How does a small protein grip a surface where greasy side chains lie among amides, hydroxyls and acids? It must cover the nonpolar groups without stranding the polar ones away from water. That is the problem at this largely helical site on the bacterial ribonuclease VapC. All structures and outcomes here are model predictions, plausible but untested by experiment.

Target: MGQLVMASSSIIYIDTSIFIYTVEGNPDYYSLLQPLWSKFQLGEIEIISSELILMETLVVPLRNANNALIADYEQLLLSSDMRLISISQSVLSQAATLRATTNLKTPDAIHAATALSVNCTQFITNDKAFRNVSGLPVVVLSEVLAS

Starting minibinder, 69 residues: KKKLTKAERFFLIQFIRYLDDNKNGEDDEEAKELIRKMADYYKRKKGIYYENSDYDDYDAFRDFLESLL

Co-folded model of the target and the binder:
Amino acid sequence: MGQLVMASSSIIYIDTSIFIYTVEGNPDYYSLLQPLWSKFQLGEIEIISSELILMETLVVPLRNANNALIADYEQLLLSSDMRLISISQSVLSQAATLRATTNLKTPDAIHAATALSVNCTQFITNDKAFRNVSGLPVVVLSEVLAS
Amino acid sequence: KKKLTKAERFFLIQFIRYLDDNKNGEDDEEAKELIRKMADYYKRKKGIYYENSDYDDYDAFRDFLESLL
Repeated sequence: MGQLVMASSSIIYIDTSIFIYTVEGNPDYYSLLQPLWSKFQLGEIEIISSELILMETLVVPLRNANNALIADYEQLLLSSDMRLISISQSVLSQAATLRATTNLKTPDAIHAATALSVNCTQFITNDKAFRNVSGLPVVVLSEVLAS
Repeated sequence: KKKLTKAERFFLIQFIRYLDDNKNGEDDEEAKELIRKMADYYKRKKGIYYENSDYDDYDAFRDFLESLL
């Protein structure tokens, strides 16, 4: 089983699924992600995502009226040291270009455009489609687990 | 008022689970280094001291972390 490798001072972009795996305890990826969160807590790396992550994490808990989980996501996203980048007009224009030139769906295109705008050192996801984005330093979690 | 925020407690729980998953015995130098870094973090940032000098005693350090919850 492989491990995530992150140099000190790395800027790590995560998509929504990575955060959900952590908060909800996904049994397949939970242990693989612990070095990410340990280094983040120790201040050795930065973790960045899009403000879109707030919407994406809340859909299912809202649908299920799971008020405890809603509160957990909101508190963790809004009171942690994670940077959540606003969805600007320039990000939306870039996301449109990415949708026109790749097979990404709109939420994924927003994540990719946001990650390019901050020049992250790694883009951690479990969706291989992000590899179609030129210049994005994609790390696919299922492939790390299998190695 | 708690010493750790809710977010800090959440990530501390993930930290403890990581240690549980990676206990390999007394001579794992990478685990010792992680324990030393975690102990140093709590000392520097929270004023909370791990009083044992043995960074390869996984059980003692795990108990220390649980005491912070």

At the start, the binder's first helix sets F10 against target T22, V23 and L76, and F11 against target W37 and F40. Its second helix brings Y41 to target Q41 and K37 to target E44. Each mutant is built from, and compared with, the current lead, meaning the best design so far.

## Mutant 1

First come A7Q and Q14D. Predicted verdict: a loss. In helix 1, A7 grazes target L76 and S79, while Q14 hydrogen-bonds to target Y30. The mutant has no reliable placement, so added bulk and added charge both remain suspects.

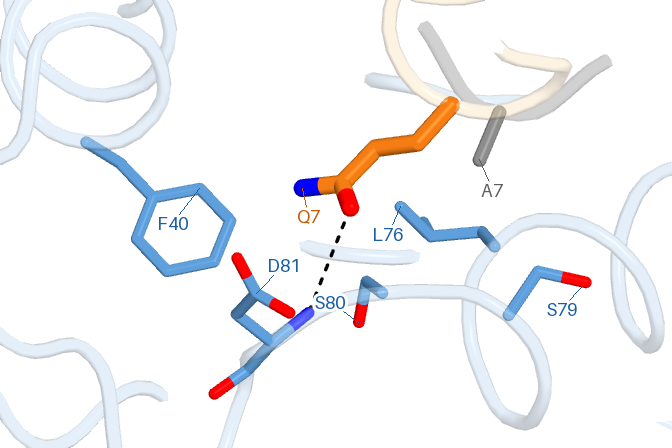
A7Q near target L76, S79 and S80, with the old side chain gray, the new one orange and target residues blue. Each close-up shows one of several predicted models, with close polar atoms joined by dashes; only those that persist from model to model count as bonds in the text.

## Mutant 2

If E8D, I13R, F15M and K46Y were made, binding would be expected to improve greatly. The shorter D8 gains a hydrogen bond to target Q41, and M15 lies against target Q34, where F15 met S38 and L42. Neither position 13 nor 46 makes steady contact, before or after. Binder F11 also picks up target L76, and R17 bonds to the backbone of target G25. Helix 1 may simply sit better, though no single swap can claim the credit. All four carry forward.

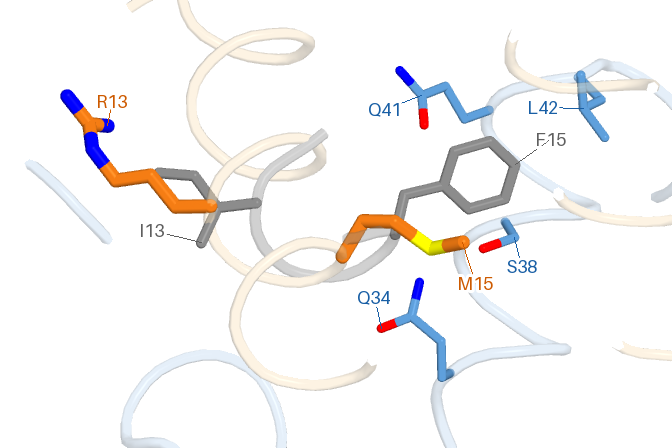
F15M and I13R, with target Q34, S38, Q41 and L42.

## Mutant 3

The sequence containing D8I and L34I is predicted to bind far more loosely. Isoleucine cannot replace D8's hydrogen bond to target Q41, and position 34, in helix 2, leaves target S38 to skim L42. The binder shifts, taking M15 off target Q34 and R17 off target G25.

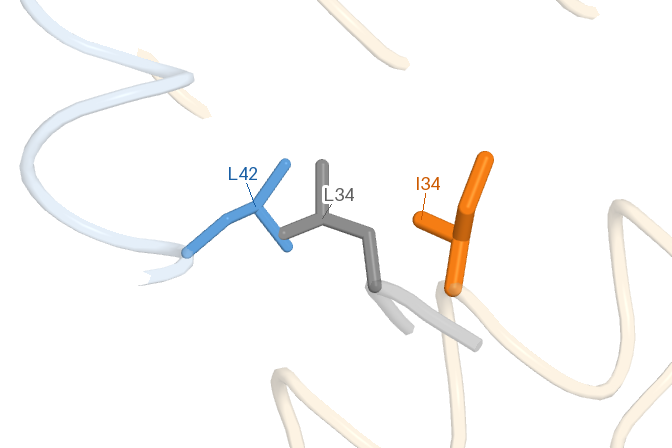
L34I near target L42, with the old binder overlaid on the new pose.

## Mutant 4

Now, when it comes to F10M and D21M, modelled binding gets worse. Methionine keeps target L76 but loses T22 and V23, perhaps for want of a broad ring. M21 still touches target Y30, without aspartate's hydrogen bond, and binder R17 loses target G25.

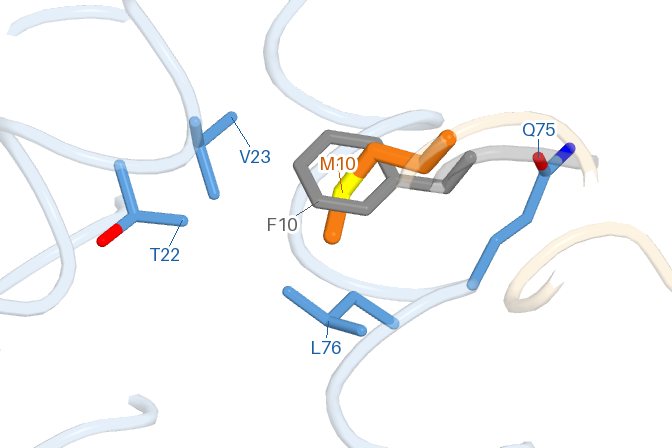
F10M with target T22, V23, Q75 and L76.

## Mutant 5

The model suggests that A7S and R17E leave affinity much lower. In the current lead, A7 rests on target S80, while R17 lies against target Y30 and bonds to the G25 backbone. Glutamate cannot donate that bond, a plausible cause, but there is no trustworthy complex to inspect.

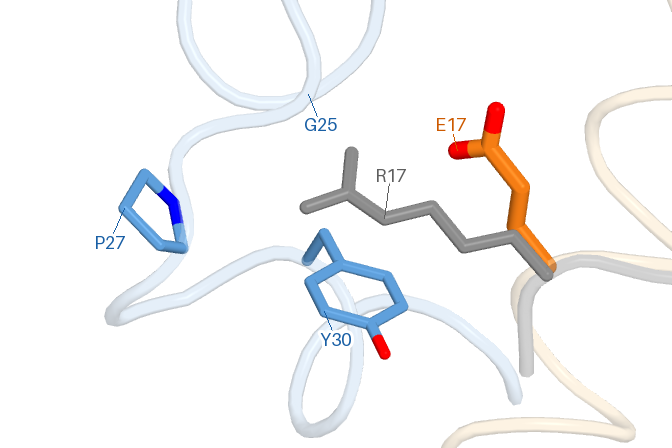
R17E overlaid on the earlier pose, with target G25, P27 and Y30.

## Mutant 6

Let's talk about Y18F and Y41L. Together they hurt predicted binding. F18 keeps target Q34, loses S31 and gains a backbone hydrogen bond with Y30. L41 retains target Q41 and L42. Despite new packing from helix 2, binder D8 and M15 lose their partners, so the cost may be indirect.

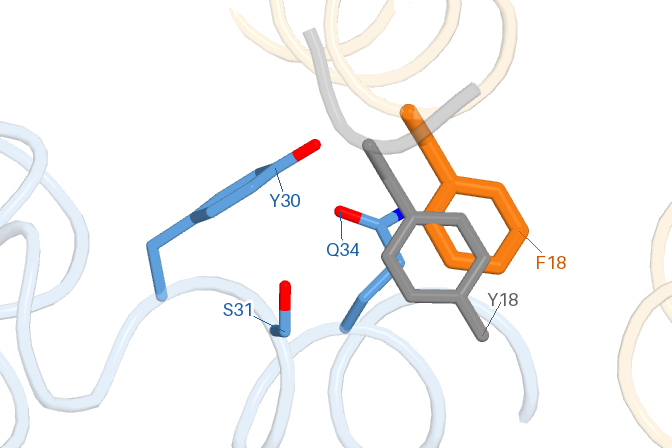
Y18F with target Y30, S31 and Q34.

## Mutant 7

Next are F10L and Y42F. Predicted verdict: a heavy loss, with no dependable pose. Binder F10 spans target T22, V23 and L76, whereas Y42 only brushes target Q41. Losing the ring at position 10 therefore seems the likelier cause.

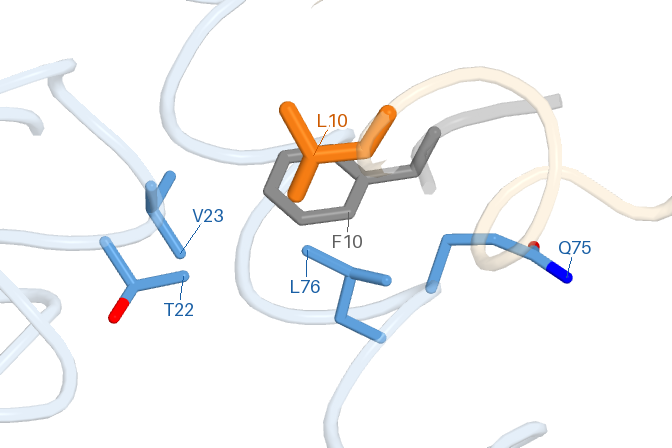
F10L with target T22, V23 and L76.

## Mutant 8

If D8N, R17N, D28E and Y42F were made, predicted binding would be badly compromised. The model cannot place this mutant reliably. Binder D28 and Y42 hardly reach the target, so suspicion falls on the hydrogen bonds from D8 to target Q41 and from R17 to target G25. Asparagine lacks both aspartate's charge and arginine's reach.

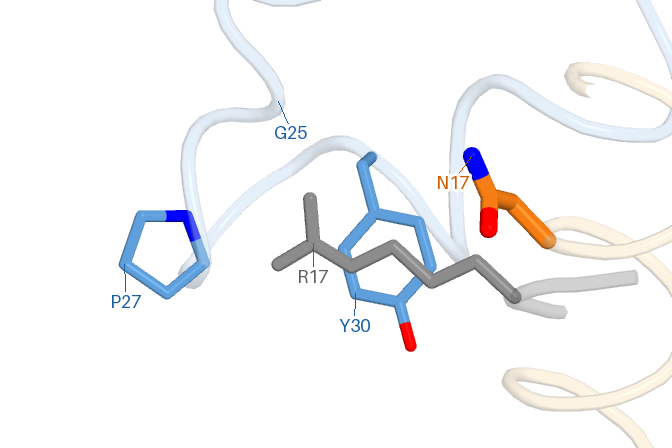
R17N overlaid on the earlier pose, with target G25 and Y30.

## Mutant 9

The sequence containing F11T and Y41T binds far more loosely in the model, and its placement is uncertain. Binder F11 normally nestles among target W37, F40, Q41 and L76, while Y41 covers target Q41 and L42. Threonine is probably too small to stand in for these rings.

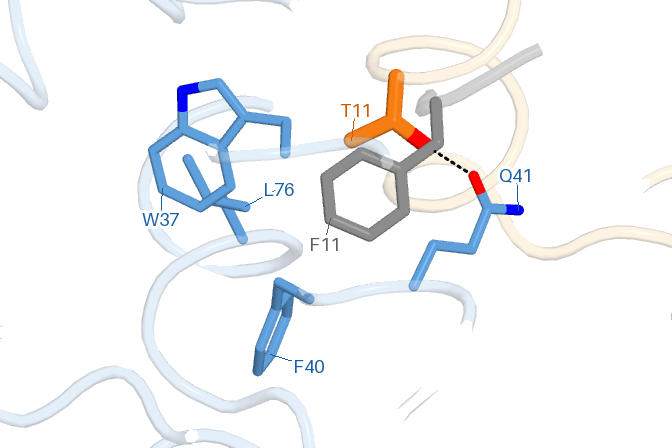
F11T with target W37, F40, Q41 and L76.

## Mutant 10

When it comes to F10W and Q14L, predicted binding stays about where it was. Tryptophan keeps phenylalanine's partners, adds target Q75 and hydrogen-bonds to target D72. L14 meets target T22, Y30 and W37, where glutamine made little contact, but binder K6 loses its packing against target Q75. More contact need not mean a better design, and neither swap is kept.

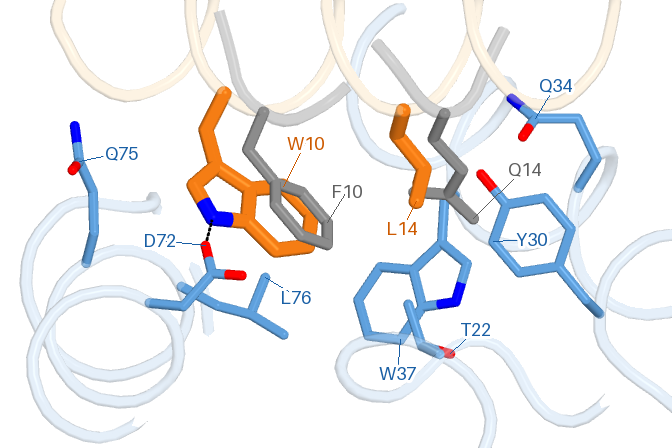
F10W and Q14L with target T22, Y30, W37, D72 and Q75.

## Mutant 11

The model suggests that K6F, D8Q, Q14F and Y55D leave affinity far lower. F6 meets target Q75 and L76, and F14 meets target T22, Y30, Q34 and W37. However, the binder shifts, perhaps to fit these rings, and its hydrogen bonds to target G25, Q41 and Q75 vanish. Loop position 55 makes no steady contact either way.

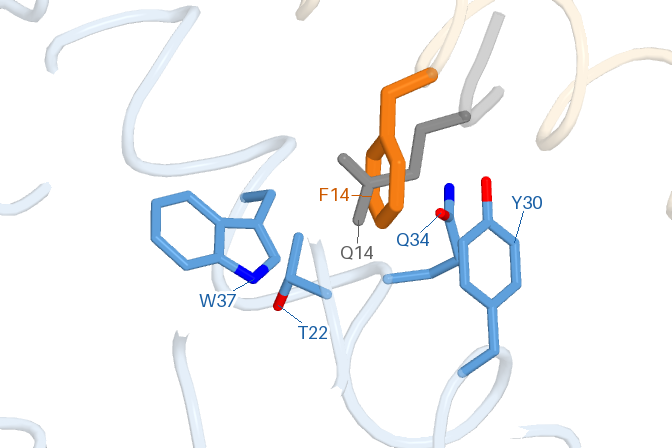
Q14F with target T22, Y30, Q34 and W37.

## Mutant 12

Let's talk about K6D and N24P. They help predicted binding. D6 gives up lysine's hold on target Q75, and loop position 24 still has no steady partner. Yet binder R13 now forms a salt bridge with target D72 and a hydrogen bond to Q75, while A7 gains target S79. Removing a nearby positive charge may let the arginine move in, though the proline could contribute. Both swaps carry forward.

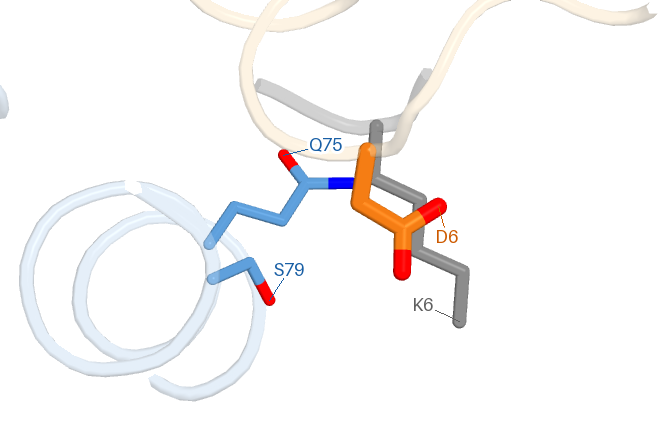
K6D with target Q75 and S79.

## Mutant 13

Next are E30S and Y41A, both in helix 2. Predicted verdict: a large loss. S30 gives up only a faint touch on target Q3, while A41 keeps target L42 but loses Q41. Binder D8 and R13 also lose their polar links, suggesting that the tyrosine steadies the wider interface.

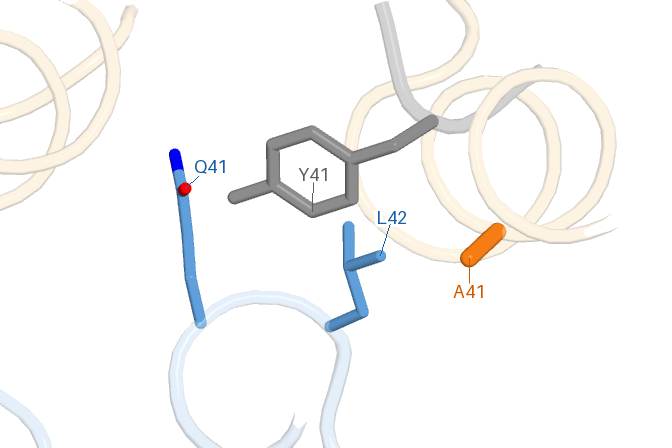
Y41A with target Q41 and L42.

## Mutant 14

If F11V and R13Y were made, binding would be expected to suffer severely. No credible pose emerges. Valine probably underfills the space beside target W37 and F40, and tyrosine cannot form a salt bridge with target D72. Either or both could be responsible.

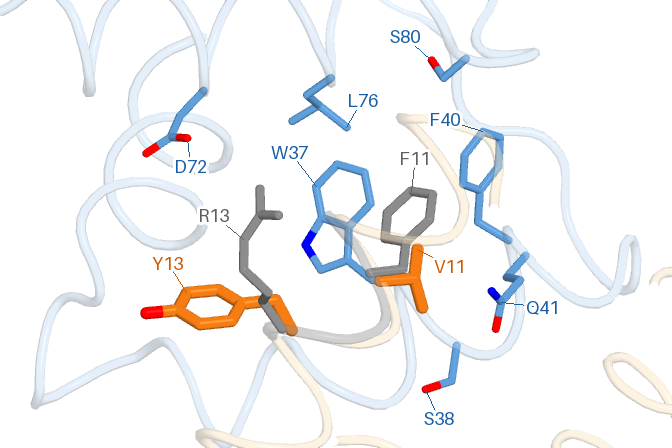
F11V and R13Y with target W37, F40, D72 and L76.

## Mutant 15

The sequence containing N22K and E66K is predicted to bind more tightly. Loop position 22 loses its hydrogen bond to target S31, and position 66, in helix 3, has no steady contact in either form. Elsewhere, binder F10 gains target Q75 and E30 gains target Q3 and P35, while A7 loses target S79. These contacts do not clearly explain the gain. Both swaps join the current lead.

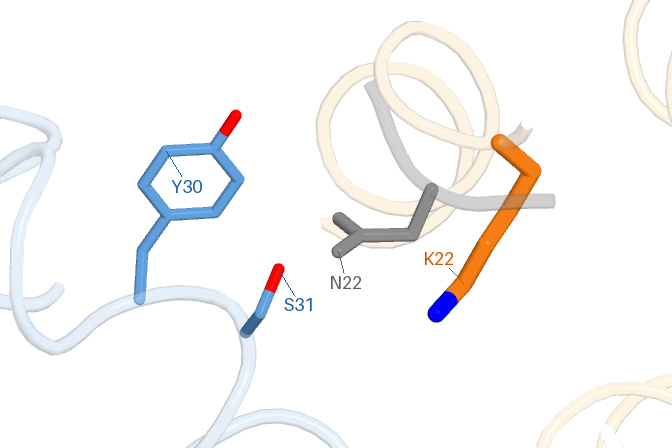
N22K with target Y30 and S31.

## Mutant 16

Now, when it comes to R13D, E30Y, Y41I and Y42W, modelled binding gets much worse. D13 loses the salt bridge to target D72 and may repel it. Binder position 30 moves from target Q3 and P35 to S31, I41 adds target S38, and position 42 remains marginal. Binder M15, R17 and D21 each lose an interaction too.

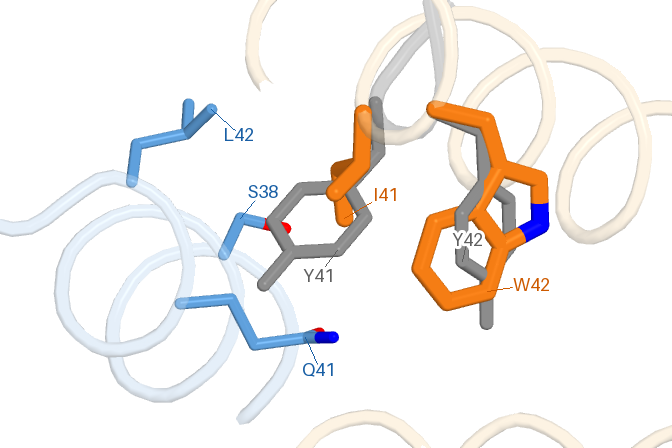
Y41I and Y42W with target S38, Q41 and L42, the old binder overlaid on the new pose.

## Mutant 17

The model suggests that D6Y, F10L, F11N and K37I leave affinity far lower, with no settled placement. Binder D6 is peripheral, but the other swaps remove both central rings and the charge that pairs with target E44. Their separate costs cannot be untangled.

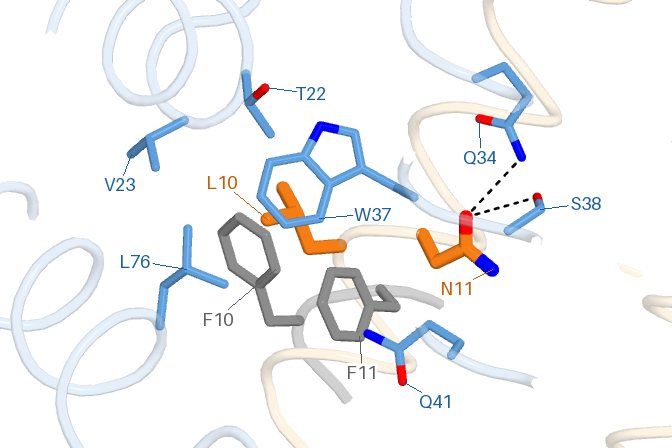
F11N and F10L with target T22, V23, W37 and L76.

## Mutant 18

Let's talk about D6Q and Y41R. They hurt predicted binding badly. Q6 gains packing on target Q75, and R41 keeps target L42 but trades packing on Q41 for a bond to its backbone. Binder D8 loses target Q41, F10 loses Q75 and E30 loses Q3, which apparently outweighs the new contacts.

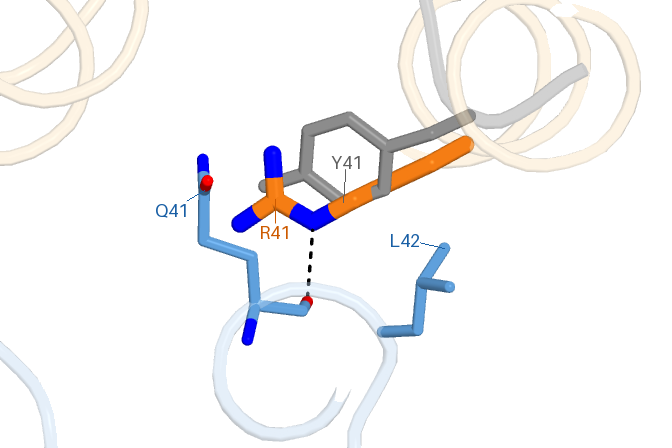
Y41R with target Q41 and L42.

## What this target wants

The best design is mutant 15, predicted to be far better than the start and modelled with a confident interface. It carries K6D, E8D, I13R, F15M, N22K, N24P, K46Y and E66K.

Final sequence: KKKLTDADRFFLRQMIRYLDDKKPGEDDEEAKELIRKMADYYKRKYGIYYENSDYDDYDAFRDFLKSLL

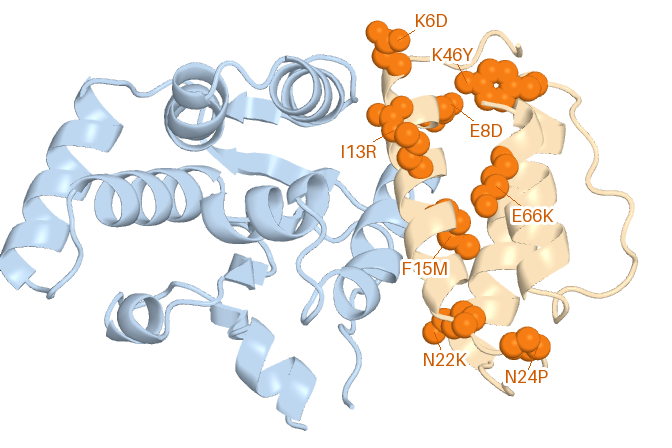
The final complex, with the target pale blue, the binder pale orange and side chains that differ from the start as orange spheres.

Every mutant combines swaps, so preferences at single positions are inferences. The predictions favor an aromatic core on the binder: phenylalanine, or possibly tryptophan, at 10 against target T22, V23 and L76; phenylalanine at 11 against target W37 and F40; and tyrosine at 41 over target Q41 and L42.

Around that core, they favor polar side chains of suitable reach and charge: D8 for target Q41, R13 for target D72 and Q75, R17 for the target backbone around T22 and G25, and D21 for target Y30. The best design also has a flexible M15 on target Q34 and retains K37 opposite target E44.

The predictions argue against replacing the core rings with nonaromatic side chains, putting acids at binder positions 13 or 17, and buying extra packing at the expense of the surrounding hydrogen bonds.